Researcher: How does a nanobody grip a mostly loop-built site where acidic side chains lie among exposed hydrophobic ones? The target is a lipocalin-like domain-containing protein from Cytophagales.

Target sequence: MKKTVLYLSIALALVFAQACNKGNNDPGPQGSTTNPTLLKTWKASAVLEGNLDITSEFSNYRITFSESGSNKTFILVDRQGVSTTGTWSISTDETKITLDVTGGATISLAGVSIGTNQLKYTADEVGKTGQVTLSFTLVPA

Starting nanobody, numbered sequentially: QVQLVESGGGLVQAGGSLRLSCAASGFTISGGTAAWYRQAPGKEREWVAAISASGGTTKYADSVKGRFTISRDNAKNTVYLQMNSLKPEDTAVYYCYVYAGKEYWGQGTQVTVSA

The two are predicted to dock like this:
């Protein structure tokens, strides 16, 4: 399988999520209770830096969540069009997603909200002093 | 010490140009949103322009669109405001602003546009 390696700069690591839509009342292993709505490719619909709308910088941005058995993988295409792959995990309450990039880096998505036609989260840009937090609103690609 | 220092202000005739610079020291602006504000005599401070941390997105107040350009050079830790086609109503103290985890304000630089 051909992979394009990407370094995505996100500076904040938080892990919690909202409730799953599948009606699972016992938060089980994250792989076995994944909200199937999440398992698709998402594109940026809105990206905010504070109150500044920077959506136009994110036309290439894509994130794909996949699951096969216990194997949870992601593909993230950053605003520059560079791909990163690895594994993902989600908190029991589905408010936080952790992306474990192949090669050891960790990217944290906070404030996660999974809806049928909308995925929201916040993340910081890695490698930037001052840690500007970005607010993402994504829609199915 | 931590500070933003504006420069490049002065007296210019209407229709002229000035370029303001805002140099940061004691912190790095590359992860922060930057903006310019101004305060004219007898008026409240008003927002003029903003630029995203990457420099890829800019936004302007209606009164300056097409005449002013905000830019940044993150390697030089500096924010700029190019002011063209200046009008007497642009006369104000201009303040640099950066949000990078907290708010940073410059001391201001005077711009005076004579008729």
């Amino acid at each position: 399988m051909k992979k394009t390696v990407l370094y995505l700069s996100i500076a904040l690591a938080l892990v919690f999520a909202q409730a799953c839509n599948k009606g699972n009342n016992d938060p089980g292993p994250q792989g076995s209770t994944t909200n199937p709505t999440l398992l698709k490719t998402w594109k940026a619909s809105a990206v905010l830096e504070g109150n500044l709308d920077i959506t136009s910088e994110f036309s290439n941005y894509r994130i794909t969540f996949s699951e096969s058995g216990s194997n949870k993988t992601f593909i993230l295409v950053d605003r520059q069009g560079v791909s990163t792959t690895g594994t993902w995990s989600i908190s029991t309450d589905e408010t936080k997603i952790t992306l474990d990039v192949t090669g050891g880096a960790t990217i944290s998505l906070a404030g996660v909200s999974i809806g049928t036609n909308q995925l929201k989260y916040t993340a910081d840009e890695v490698g930037k002093t001052g840690q500007v937090t970005l607010s993402f609103t994504l829609v199915p690609a | 010490q931590v500070q933003l220092v504006e420069s490049g202000g002065g007296l210019v005739q209407a229709g002229g140009s000035l370029r303001l610079s805002c140099a940061a020291s004691g912190f790095t602006i590359s992860g922060g949103t930057a903006a310019w504000y101004r305060q004219a005599p007898g008026k409240e401070r008003e927002w003029v322009a903003a630029i995203s941390a990457s420099g890829g997105t800019t936004k302007y107040a209606d009164s300056v669109k097409g005449r002013f350009t905000i830019s940044r050079d993150n390697a030089k830790n500096t924010v700029y405001l190019q002011m063209n086609s200046l009008k007497p109503e642009d006369t104000a103290v201009y303040y640099c602003y950066v949000y990078a985890g907290k708010e940073y304000w410059g001391q201001g630089t005077q711009v005076t546009v004579s008729a």

Modeller: Every structure and binding outcome here comes from computation, not experiment. Initially, binder T33 and the A53 backbone hydrogen-bond to target E49, while binder S52, S54 and T57 hydrogen-bond to target E57. Binder T57 lies against target L52 and I54, and binder K59 against L52.

Researcher: What does T33Y do in CDR1?

Modeller: It is predicted to weaken binding greatly. Threonine's hydrogen bond to target E49 gives way to an uncertain pose, so the ring may be hard to accommodate in this setting.

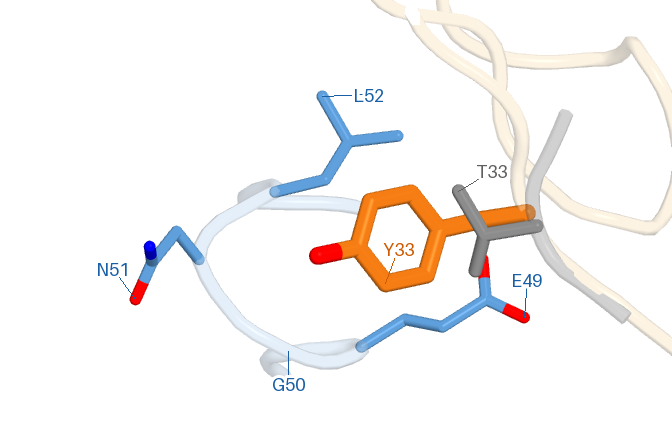
T33Y near target E49 and L52, with the old side chain gray, the new one orange and target residues blue. The close-ups each come from a single predicted structure, whose polar contacts are dashed; some don't hold up in repeat predictions, and the text doesn't count them.

Researcher: And G56R, in CDR2?

Modeller: Predicted affinity increases, making this mutant the reference. Glycine only grazes target E57, whereas arginine rests against it as the pose shifts. A long, positive side chain plausibly suits that acidic neighbor.

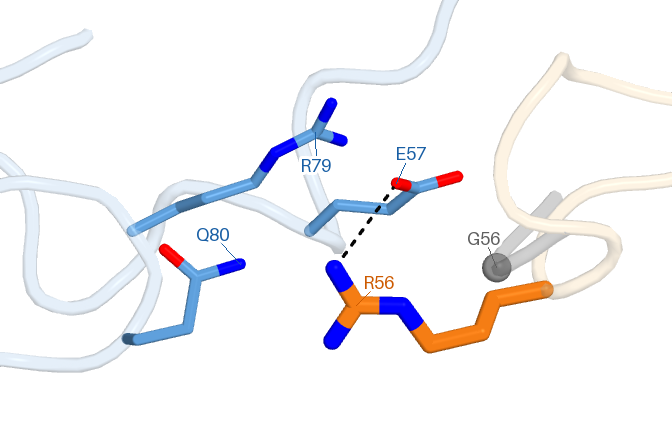
G56R with target E57, R79 and Q80.

Researcher: What about G31V/G32N/G101L, across CDR1 and CDR3?

Modeller: The calculation strongly disfavors it. In a shifted pose, valine meets target G127, asparagine makes only glancing contact, and leucine leans on target Q131 without glycine's backbone hydrogen bond. Lost bonding or flexibility could matter, but the replacements aren't separable.

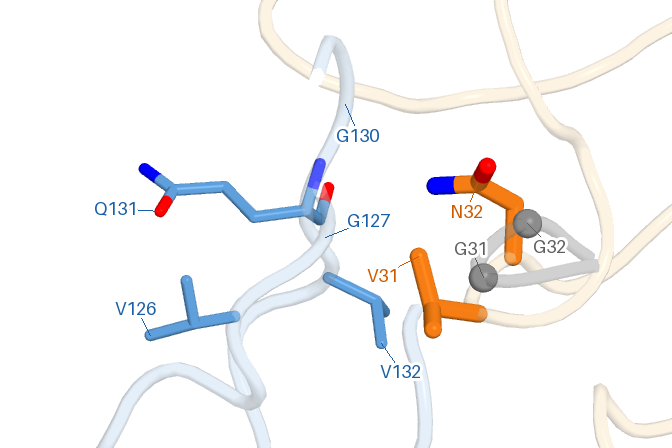
G31V and G32N near target G127, Q131 and V132.

Researcher: How does T33Y fare with binder R56 present?

Modeller: Again there is a large predicted loss. The threonine bond to target E49 goes and no reliable pose emerges, so arginine alone doesn't rescue it.

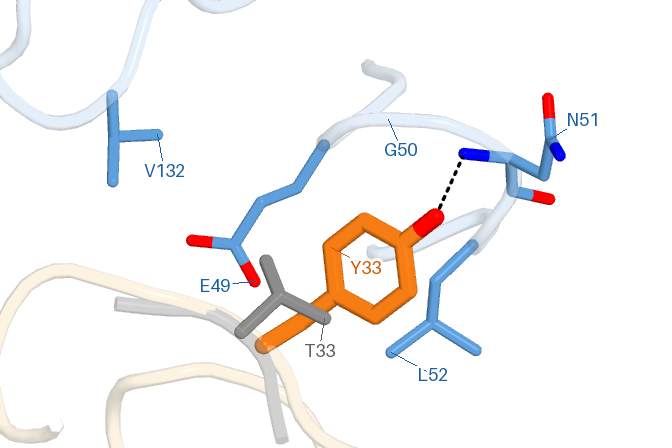
T33Y with target E49, G50 and L52.

Researcher: And I51Y, in CDR2?

Modeller: This mutant is predicted to bind far more weakly. Isoleucine only brushes target E49 and L52, and tyrosine leaves the pose unresolved. The ring might disturb the nanobody's own packing.

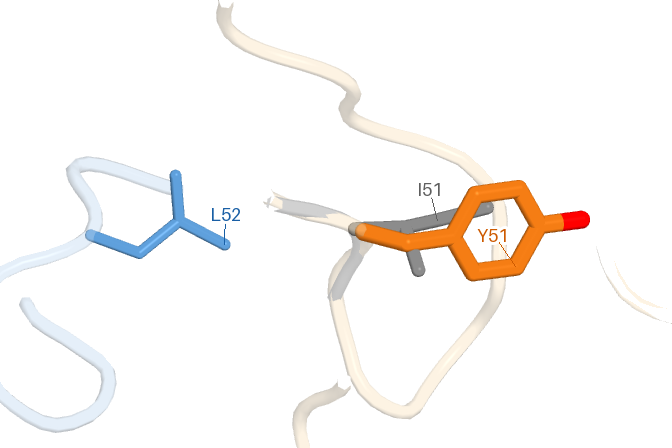
I51Y beside target L52.

Researcher: What happens with S30L/T33Y/A100D, in CDR1 and CDR3?

Modeller: It is favored by the calculation and becomes the reference. The pose shifts, and binder Y33 trades threonine's hydrogen bond for packing across target E49, G50 and L52. Binder Y99 also settles on target G50, whose lack of a side chain lets rings approach. Binder T57 loses target L52, and binder G101 loses its bond to target Q131. Neither L30 nor D100 holds a steady target contact, so how they change tyrosine's prospects is unexplained, and credit belongs to the combination.

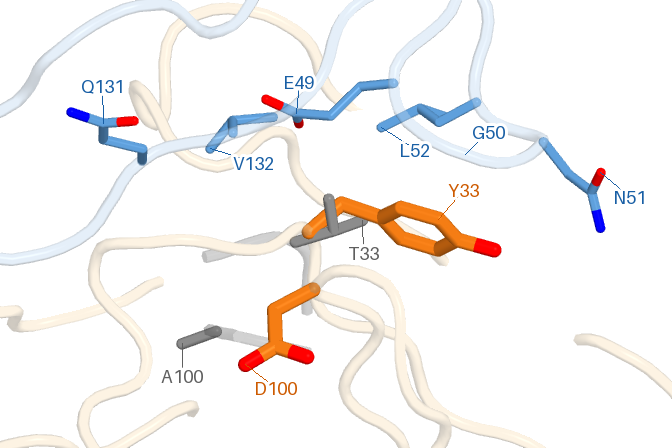
T33Y and A100D with target E49, G50, L52 and Q131.

Researcher: What of G31K/Y33F/R56Q, in CDR1 and CDR2?

Modeller: Predicted affinity is about unchanged, so the reference stays. Lysine, like glycine, skims target G130 and Q131. Phenylalanine keeps tyrosine's contacts, suggesting the hydroxyl is dispensable. In the reference, binder R56 forms a salt bridge with target E57 but also approaches positive target R79. Glutamine drops both charge interactions and keeps the packing, so those effects may offset.

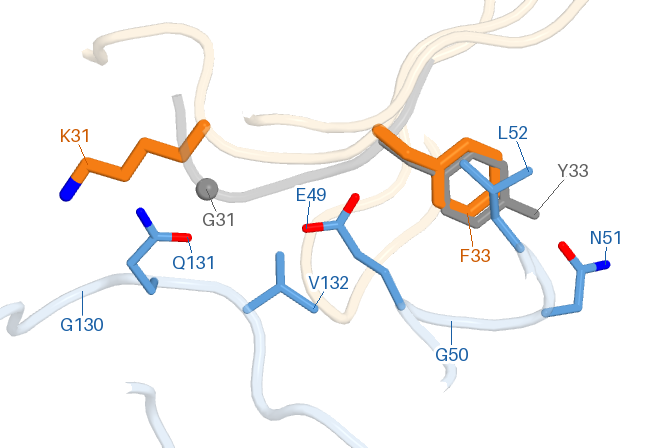
Y33F and G31K near target E49, L52 and Q131.

Researcher: And S54Y, in CDR2?

Modeller: Predicted affinity decreases sharply. Serine hydrogen-bonds to target E57, but tyrosine yields no trustworthy pose. Its hydroxyl probably sits too far from the backbone to substitute.

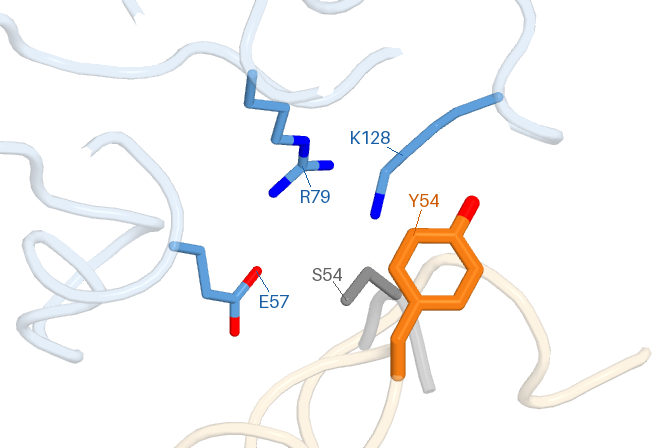
S54Y near target E57, R79 and K128.

Researcher: How about G31S/Y33T/I51V, in CDR1 and CDR2?

Modeller: That is disfavored by the calculation. The pose shifts, serine gains a hydrogen bond to target T129, threonine regains one to target E49, and valine remains peripheral. However, the ring's packing disappears, as does binder Y99's contact with target G50. The new bonds apparently don't compensate, though no replacement is isolated.

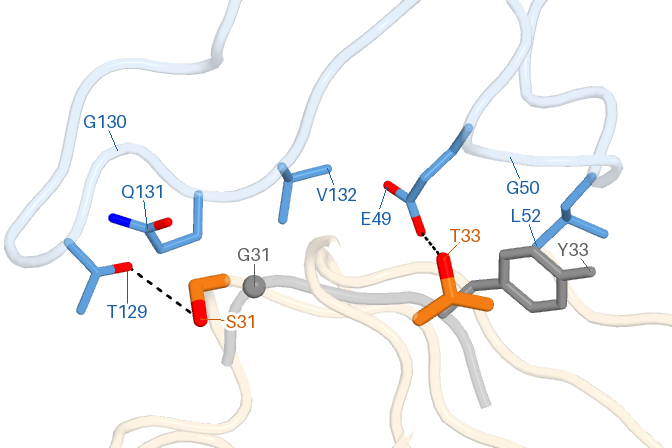
Y33T and G31S with target E49, G50 and T129.

Researcher: And S52Y/R56N/Y99Q, in CDR2 and CDR3?

Modeller: It brings a large predicted loss. The replaced residues supply a hydrogen bond and a salt bridge to target E57, plus packing on target G50. With no dependable pose for the mutant, blame can't be assigned.

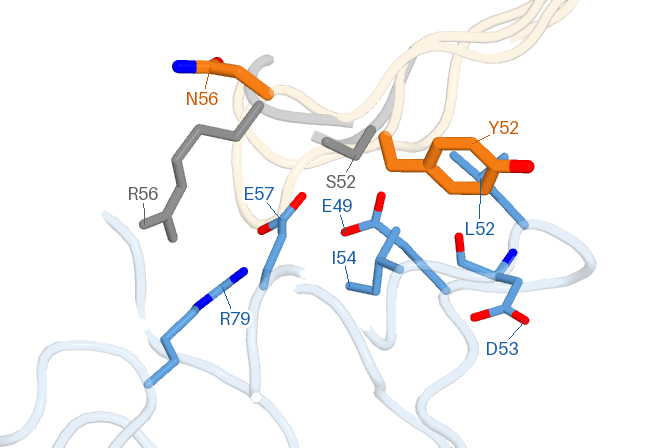
S52Y and R56N, laid onto the earlier design's pose, near target L52, I54 and E57.

Researcher: What does reversing the charge with R56E do?

Modeller: It is predicted to weaken binding. Glutamate still touches target E57, but like charges replace the salt bridge, and binder Y33 loses target G50. Repulsion is a likely cause, consistent with neutral glutamine being tolerated in combination.

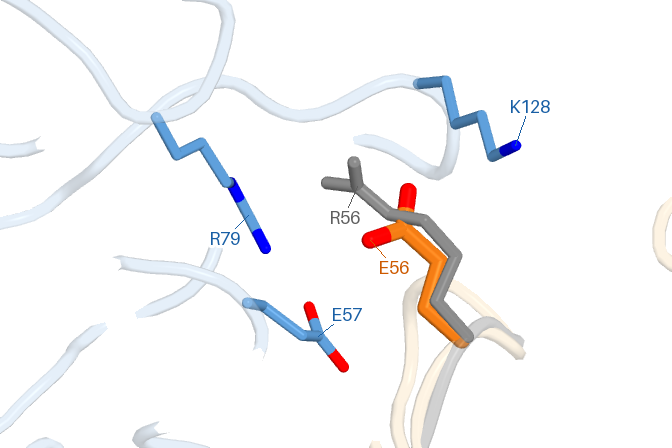
R56E with target E57, R79 and K128.

Researcher: And Y33N, in CDR1?

Modeller: The calculation disfavors it heavily. Tyrosine covers target E49, G50 and L52, while asparagine leaves the pose uncertain. A small amide presumably can't replace that broad surface.

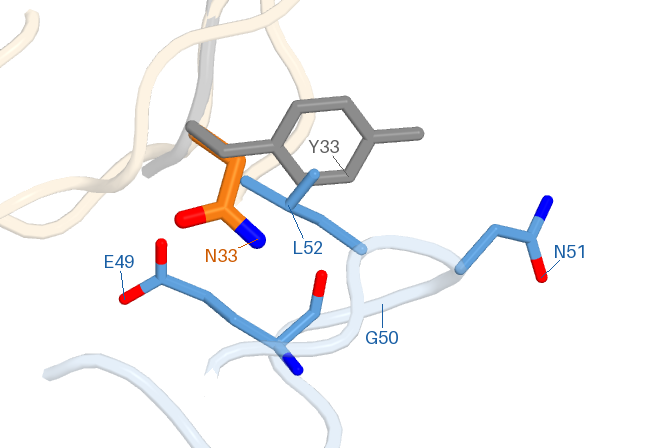
Y33N, laid onto the earlier design's pose, near target E49, G50 and L52.

Researcher: What about T57I, in CDR2?

Modeller: Predicted affinity falls steeply. Threonine touches target I54 and bonds to target E57 through both backbone and side chain. Isoleucine gives no credible pose, probably because it lacks the hydroxyl.

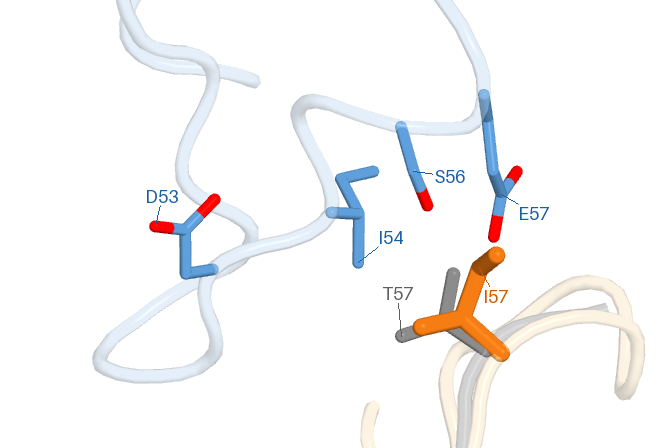
T57I, laid onto the earlier design's pose, beside target I54 and E57.

Researcher: And A53I, in the same loop?

Modeller: This mutant is predicted to bind more tightly and becomes the reference. Isoleucine keeps alanine's backbone hydrogen bond to target E49 and adds packing against E49 and target Q131. Even polar side chains have hydrocarbon stems, which the larger residue may cover.

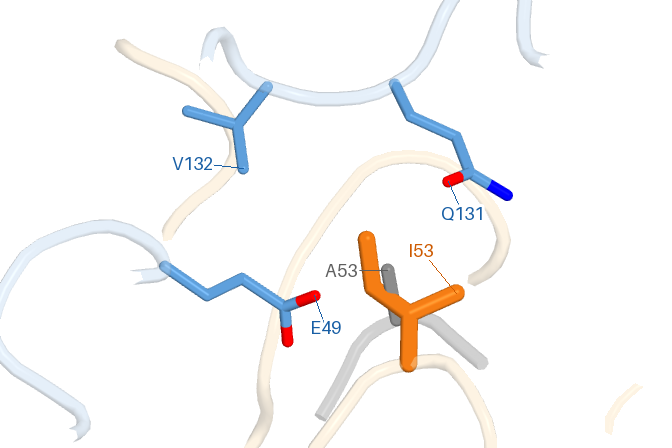
A53I with target E49, Q131 and V132.

Researcher: How does D100Y fare in CDR3?

Modeller: It is predicted to bind much more weakly. Aspartate merely grazes target V132, yet tyrosine leaves no convincing pose. So slight a contact doesn't explain this, though loop shape might.

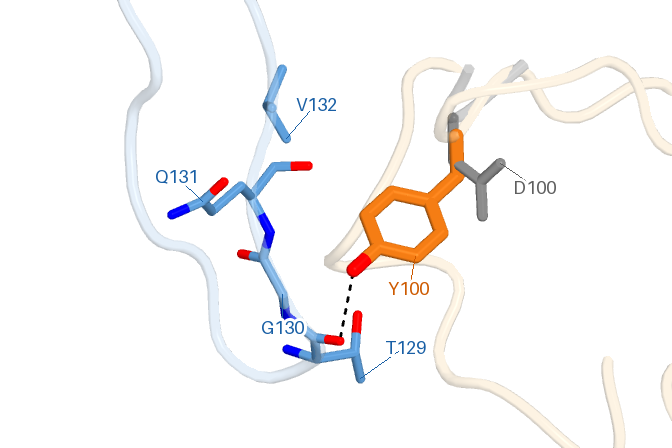
D100Y near target G130, Q131 and V132.

Researcher: And E103D, also in CDR3?

Modeller: The prediction hardly moves, and the reference stands. Neither acid maintains contact with the target, so shortening this side chain seems immaterial.

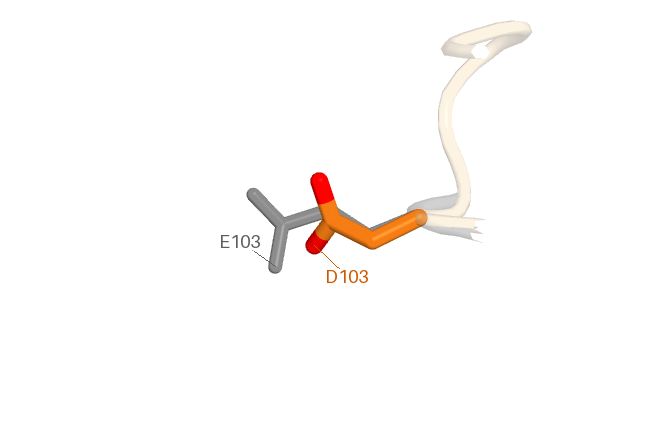
E103D, with no target residue close enough to draw.

Researcher: What about T28S, in CDR1?

Modeller: Predicted binding stays level, and the replacement isn't kept. Neither threonine nor serine steadily engages the target, so the methyl group probably contributes little.

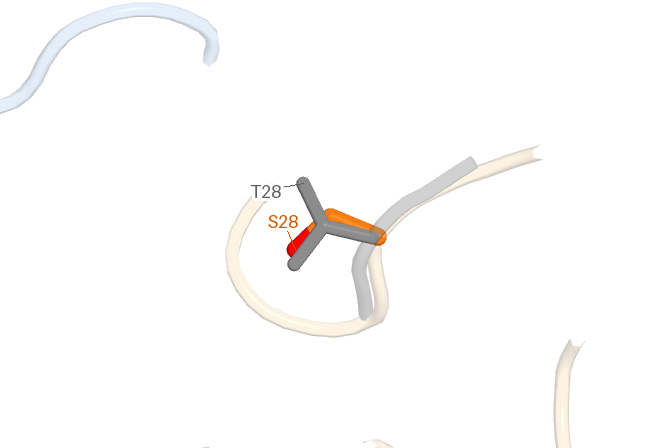
T28S, with no target residue near enough to show.

Researcher: And S52K/T57V/Y99D, across CDR2 and CDR3?

Modeller: The predicted loss is large, and the pose is undetermined. The mutant removes hydroxyls that bond to target E57 and a ring lying on target G50 and V132. Lysine's charge evidently doesn't rescue the combination, though individual effects are unknown.

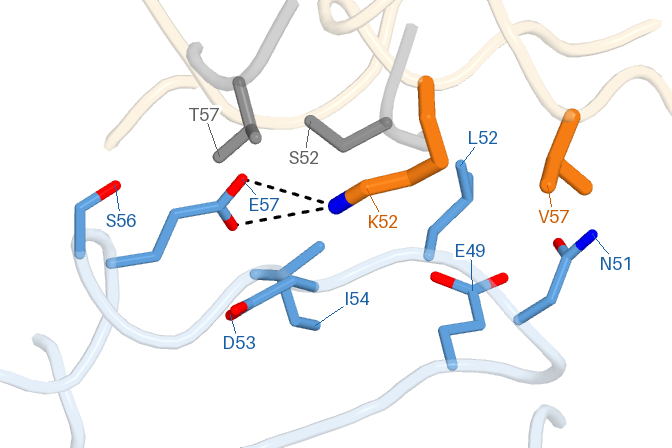
S52K and T57V near target L52, I54 and E57.

Researcher: Which design comes out best?

Modeller: The one carrying S30L/T33Y/A53I/G56R/A100D. It is predicted to bind far more tightly than the start, with a confidently modelled interface.

Its sequence: QVQLVESGGGLVQAGGSLRLSCAASGFTILGGYAAWYRQAPGKEREWVAAISISGRTTKYADSVKGRFTISRDNAKNTVYLQMNSLKPEDTAVYYCYVYDGKEYWGQGTQVTVSA

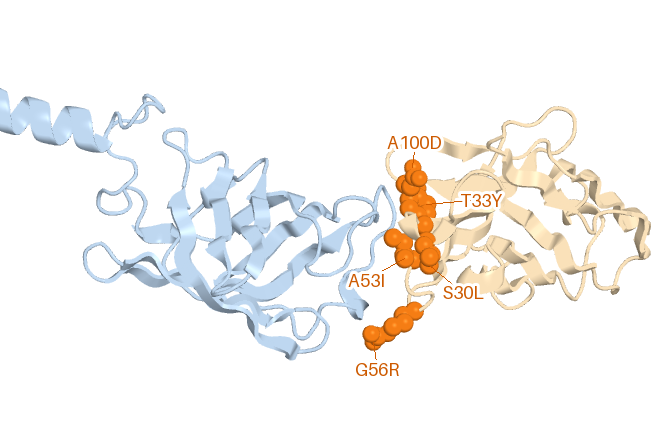
The final complex, target pale blue and binder pale orange, with side chains that differ from the start as orange spheres.

Researcher: So what does this target want from a binder?

Modeller: The predictions favor small hydroxyl residues at binder 52, 54 and 57 to hydrogen-bond with target E57, although 52 is changed only in combinations. Binder 56 suits arginine, or perhaps glutamine, lying against that same glutamate. Binder 53 suits isoleucine, packing on target E49 and Q131 while keeping its backbone bond.

They also favor an aromatic ring at binder 33 over target E49, G50 and L52, but only as seen alongside binder L30 and D100. Binder Y99 covers target G50 and V132, binder K59 rests on target L52, and binder G31 bonds backbone to backbone with V132.

The calculations argue against an acid at binder 56, tyrosine at 51, 54 or 100, asparagine at 33, and swapping the hydroxyl at 57 for hydrocarbon.